Mutating a minibinder against 2-phospho-L-lactate guanylyltransferase

The target is 2-phospho-L-lactate guanylyltransferase from Sphingomonadales.

Target sequence: MAWTALVPIRTGPAGKSRLKGVLDADARGRLALDMARHVIDVLAQCPGIDRIVVLSNEAFDHPAAVWAKDGGQGLNAEISAFRNGFGASPLLVIHADLPLLARDDVDALLDAATRHGAALATDRLGQGTNALALADGRSFSFQFGQGSRILHCGADVAMPVLQRTGLSADLDTPADLEFLQERGLRV

Starting binder sequence: MARRITRERFEESGPLHPRAVEDALEDFERRTGLRGGRARREFRKTPIYRAYKGAFDRIREAYRRQQ

Every structure and binding outcome described here is a computed prediction, with no laboratory measurement behind it.

Problem 1. The starting binder is the first parent sequence. How does it respond to Y52S+A55Y, both in helix 3?

Solution. The result is a predicted loss. Position 52 trades its aromatic ring for a small polar side chain, while position 55, about a turn away, acquires a ring. Neither binder is placed reliably on the target, so contacts cannot explain the difference.

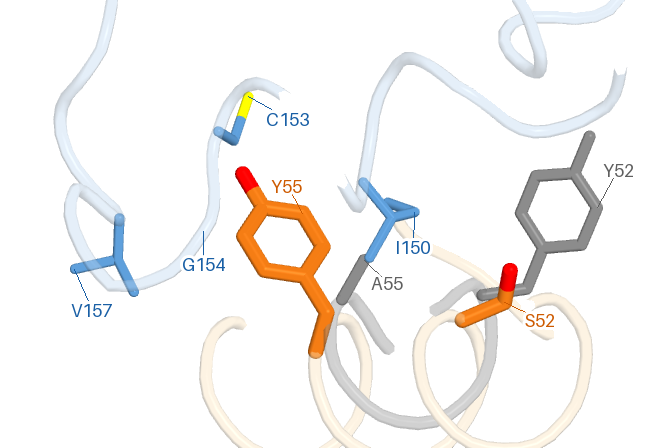
Y52S+A55Y, with old side chains in gray, new ones in orange and target residues I150, C153, G154 and V157 in blue. Only one of the repeated predictions is pictured each time, with dashes for its possible hydrogen bonds; the discussion ignores those that don't recur across predictions.

Problem 2. What does R19A+Y52F do to the same parent sequence?

Solution. It brings a predicted loss. Binder helix 1 gives up a positive charge, and position 52 keeps its ring but sheds its hydroxyl. With the binding geometry uncertain, neither change can be tied to a target residue.

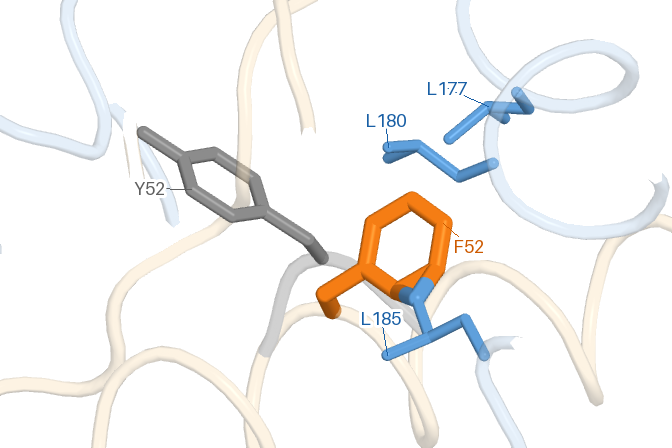
Y52F, shown with target residues L177, L180 and L185.

Problem 3. How does Y52F+A62V fare?

Solution. This round gives a predicted loss. Both mutations make binder helix 3 more hydrophobic, which can help opposite a nonpolar patch, but no dependable placement emerges.

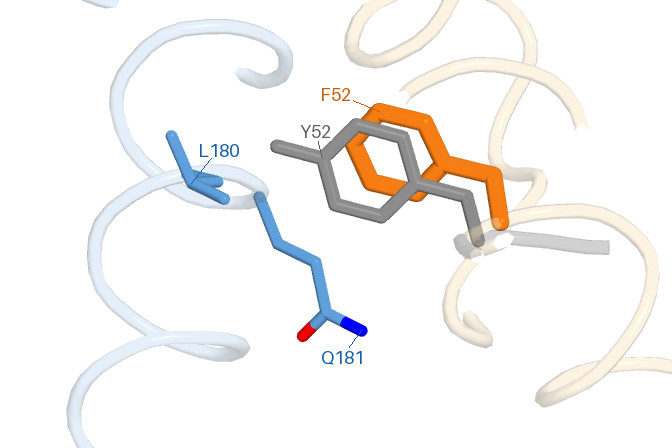
Y52F, shown with target residues L180 and Q181.

Problem 4. What follows from D27N+A55F?

Solution. A loss is predicted. The binder exchanges an acid in helix 1 for a neutral amide, and a methyl group in helix 3 for a bulky aromatic side chain. Where either would meet the target is unresolved.

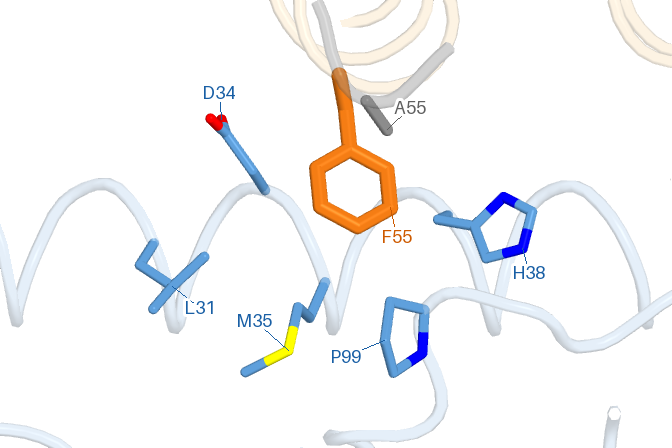
A55F, shown with target residues L31, D34, M35, H38 and P99.

Problem 5. What is the effect of A2R+D27S+Y52F?

Solution. Together they produce a predicted loss. The binder's opening loop gains a positive charge, helix 1 loses a negative one, and position 52 loses its hydroxyl. There are no trustworthy contacts to interpret.

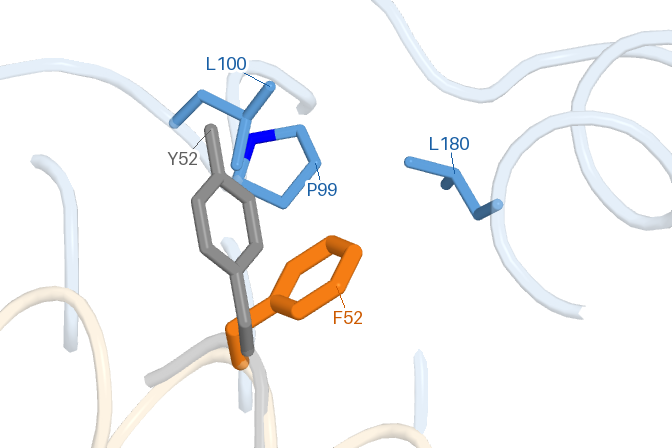
Y52F, shown with target residues P99, L100 and L180.

Problem 6. How does Y52M+A55Y compare with the parent sequence?

Solution. It comes out as a predicted loss. Flexible, nonpolar methionine now accompanies the binder's Y55, as serine does in round 1. Neither combination settles convincingly on the target, and neither separates the effect of removing one ring from that of adding another.

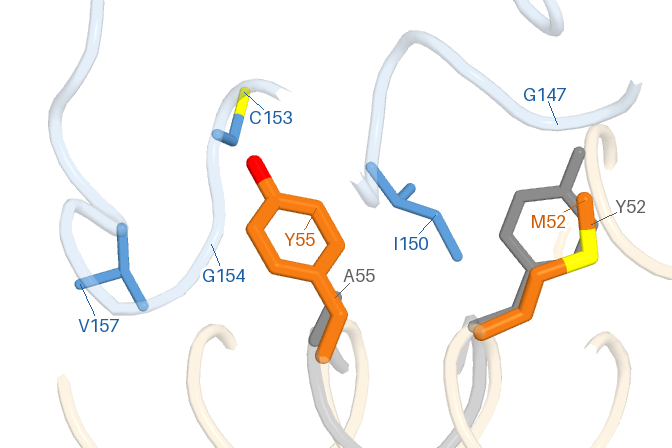
Y52M+A55Y, shown with target residues G147, I150, C153, G154 and V157.

Problem 7. What happens with L16F+Y52W?

Solution. The prediction is a loss. Larger aromatic side chains in binder helices 1 and 3 offer more surface to bury but also need more room. The modelled complex is too uncertain to show whether crowding is responsible.

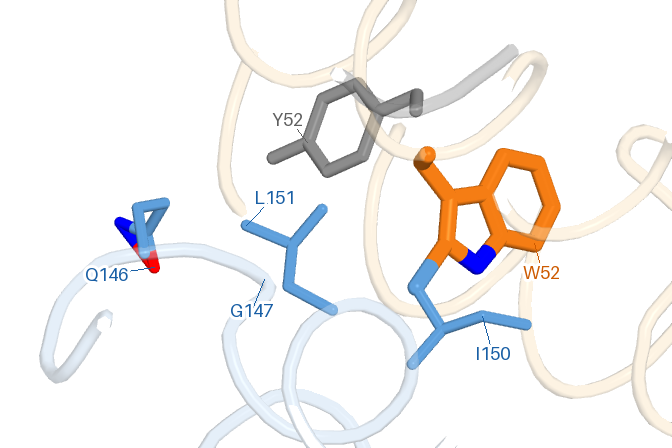
Y52W, shown with target residues Q146, G147, I150 and L151.

Problem 8. Does H17Y+A62V change the prediction?

Solution. Yes, it yields a predicted loss. A phenol replaces an imidazole in binder helix 1, and helix 3 receives valine, which generally suits helices less well than alanine. No reliable interface is available to suggest a cause.

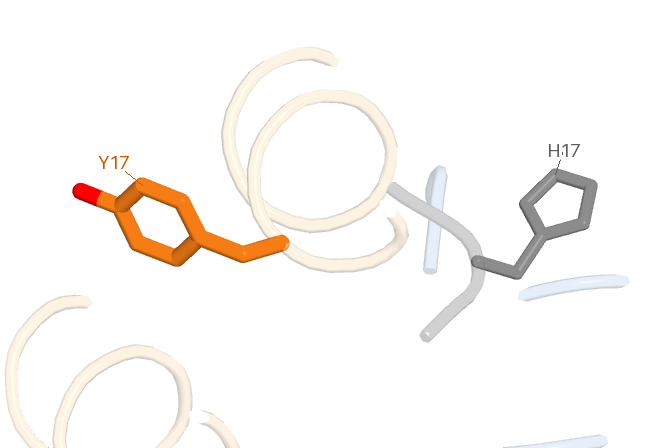
H17Y, with no target residue near enough to be drawn.

Problem 9. Where does D23Q+R58Y leave the binder?

Solution. It ends in a predicted loss. An acid in binder helix 1 and a base in helix 3 both become neutral, though still capable of hydrogen bonding. Their partners on the target, if any, cannot be assigned.

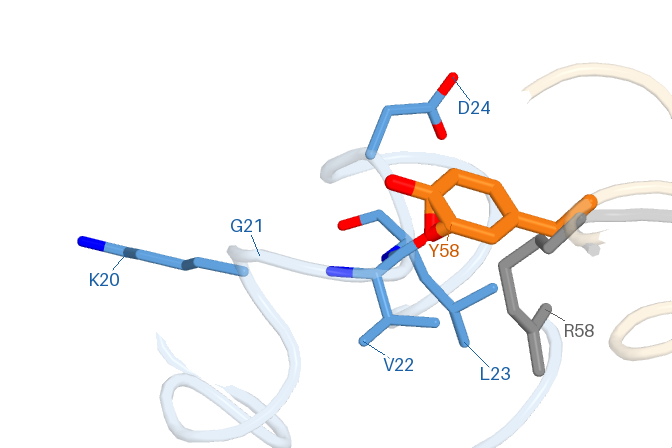
R58Y, shown with target residues K20 through D24.

Problem 10. What about D23E+A24R, neighbors in binder helix 1?

Solution. This pair also registers a predicted loss, so the starting binder remains the parent sequence. Lengthening the acid and placing a long, positive side chain beside it leaves the binding site undetermined.

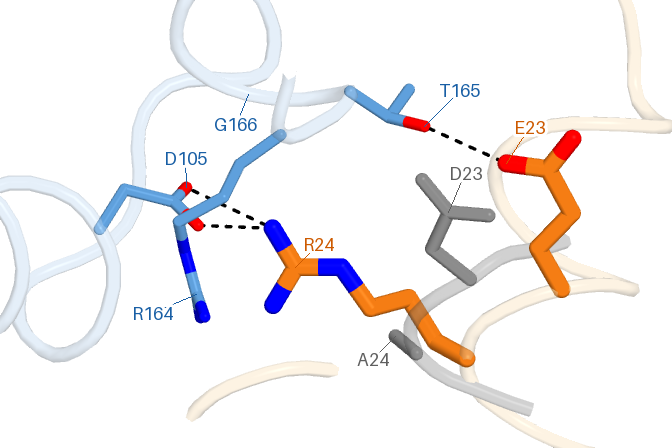
D23E+A24R, shown with target residues D105, R164, T165 and G166.

Problem 11. How does the binder respond to A20T+D27S+I48Q?

Solution. It shows a predicted gain, and all three mutations enter the parent sequence. The binder now has a credible position on the target. Its S27 in helix 1 and Q48 in helix 3 both hydrogen bond to target Q146, while its T20 lightly brushes target Q127, G147 and I150.

A glutamine such as Q146 can both donate and accept hydrogen bonds, so a hydroxyl and an amide plausibly suit it, whereas the old isoleucine side chain can do neither. No single mutation can take the credit, and D27S also appears in the predicted loss of round 5.

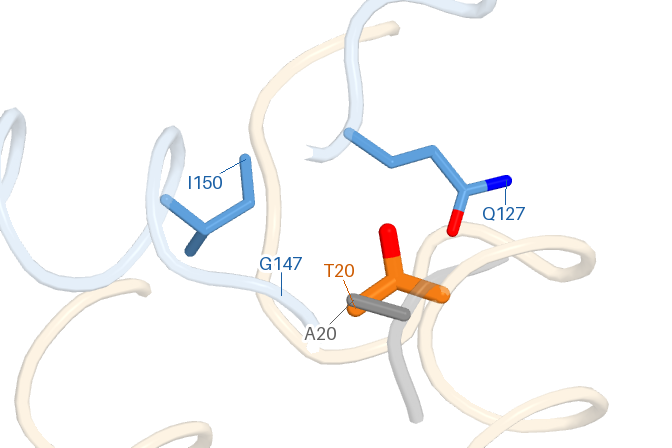
A20T, shown with target residues Q127, G147 and I150.

Problem 12. What does T20S+R58L do to this new parent sequence?

Solution. It causes a large predicted loss. In the parent sequence, binder R58 in helix 3 hydrogen bonds to the backbone of target G154, and binder T20 grazes target Q127, G147 and I150. Leucine's side chain cannot make that bond, serine lacks threonine's methyl group, and the mutant has no dependable placement. The missing bond is a plausible cause, although the mutations are not tested separately.

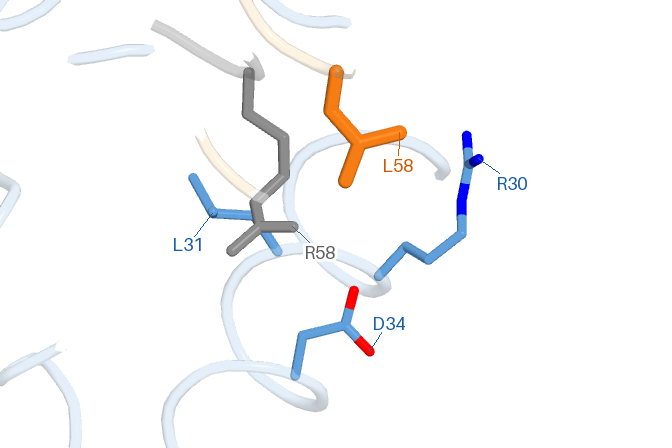
R58L, shown with target residues R30, L31 and D34.

Problem 13. What comes of M1R+R9L+E12H?

Solution. A large loss is predicted. Beforehand, binder R9 in helix 1 lies against target M159 and hydrogen bonds to its backbone. Binder E12 just reaches target R149, and M1 in the opening loop skims target H116. Afterward the binder's position is uncertain. Leucine removes a hydrogen bond donor and histidine removes a negative charge near an arginine, so either may contribute, as may the new charge at position 1.

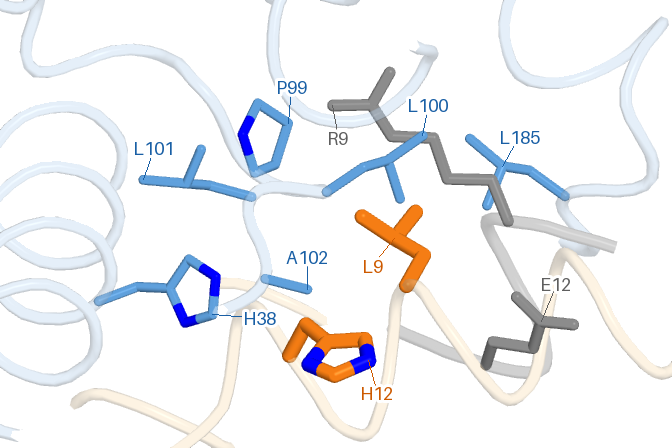
R9L+E12H, shown with target residues H38, P99, L100, L101, A102 and L185.

Problem 14. How does R3K+A62S fare?

Solution. The outcome is a large predicted loss, leaving the round 11 design as the parent sequence. There, binder A62 in helix 3 rests against target V157, and the binder's loop residue R3 makes glancing contact with target H116 and A158. The mutant no longer docks convincingly. Serine may be too polar beside valine, or lysine may be a poor substitute for arginine's broad guanidinium group despite keeping its charge.

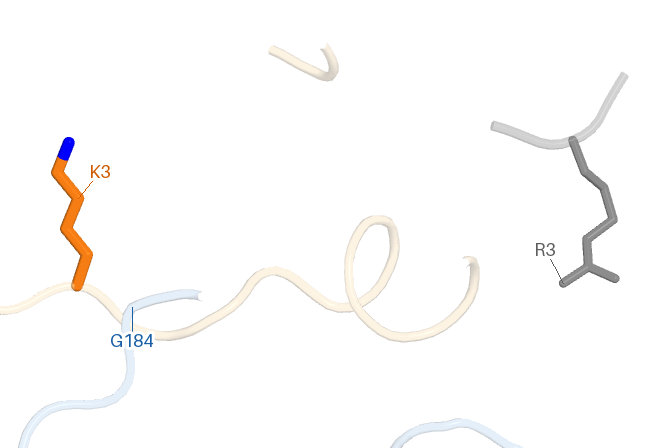
R3K, shown with target residue G184.

Problem 15. What is the effect of P18E+E26R, both in binder helix 1?

Solution. A large predicted gain follows, and both mutations join the parent sequence. Neither position keeps up contact with the target before or after, so direct contacts do not explain the result.

The interface does shift elsewhere. Binder L16 now leans on target R149 and I150, and binder H17 also meets I150. Meanwhile, binder I5 stops packing against target V157, as does binder R19 against target Q127. Proline tends to disrupt helices, so replacing it may let neighboring L16 and H17 seat better on the nonpolar I150. This is an inference, since the charge reversal at position 26 could also matter.

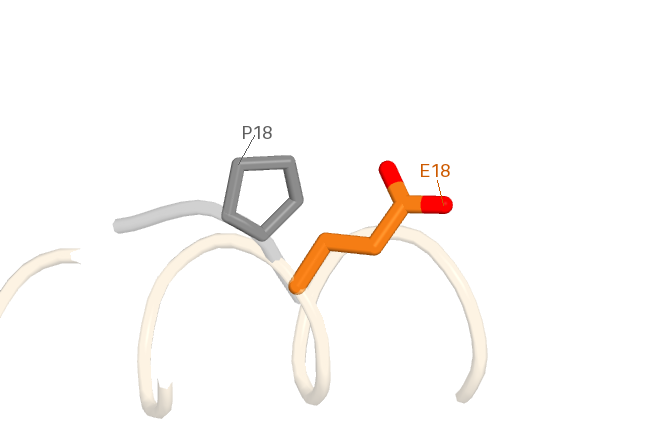
P18E, with no target residue near enough to be drawn.

Problem 16. What happens with G14P+D23S+Y52L?

Solution. This round brings a large predicted loss, and the parent sequence is retained. Before mutation, binder D23 hydrogen bonds to target Q146, while binder Y52 bonds to the Q146 backbone and lies against target G147 and L151. Binder G14 has no lasting target contact.

The mutant cannot be placed with confidence. Serine may be too short to reach Q146 from position 23, leucine lacks tyrosine's flat ring and hydroxyl, and proline may distort helix 1. Their shares in the loss are unknown.

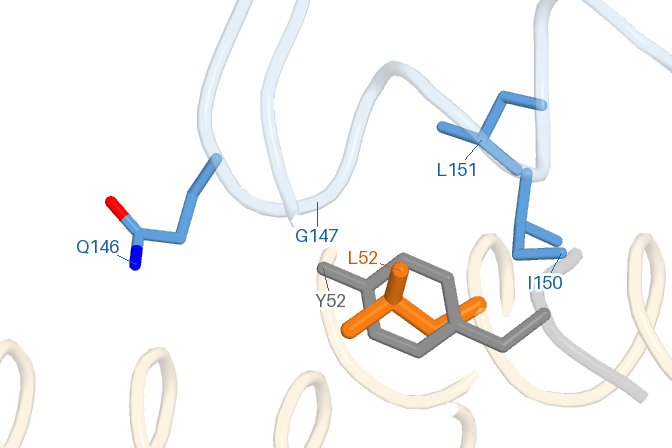
Y52L, shown with target residues Q146, G147, I150 and L151.

The best design overall comes from round 15 and carries P18E+A20T+E26R+D27S+I48Q. It represents a large predicted gain over the start, with a confidently modelled interface.

Final binder sequence: MARRITRERFEESGPLHERTVEDALRSFERRTGLRGGRARREFRKTPQYRAYKGAFDRIREAYRRQQ

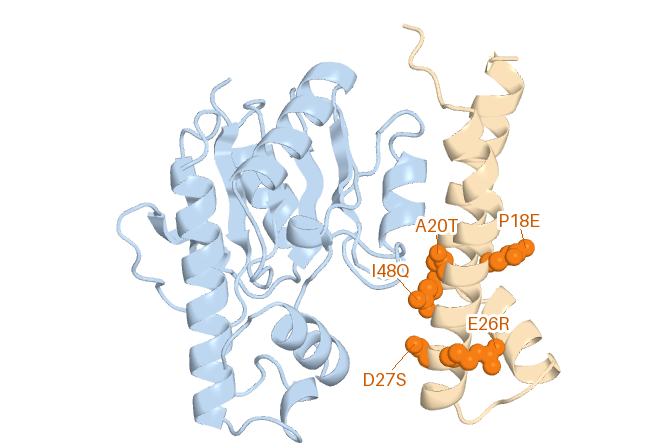
The whole final complex, with the target in pale blue, the binder in pale orange and side chains that differ from the start as orange spheres.

The predictions favor a binder that surrounds target Q146 with hydrogen bonding partners: an acid at binder position 23, a small hydroxyl side chain at 27, an amide at 48 and a tyrosine at 52 that also packs against target G147 and L151. Nearby, they favor largely nonpolar packing. Binder L16, H17, T20 and A55 gather around target I150, binder I59 covers target C153 and G154, and binder A62 meets target V157.

Charged side chains complete the modelled interface. Binder R3 and E12 form salt bridges with target D156 and R149, respectively, and binder R58 hydrogen bonds to the backbone of target G154. The charge match is imperfect, since binder R3 lies near target R138 and binder R19 near target R149.

The predictions also favor E18 with R26, away from the interface, over the original proline and glutamate. They disfavor the tested combinations that replace binder Y52, enlarge A55, alter A62, put proline at 14 or exchange R9 or R58 for leucine. Because every round changes several residues, these preferences apply to combinations and remain tentative for any single position.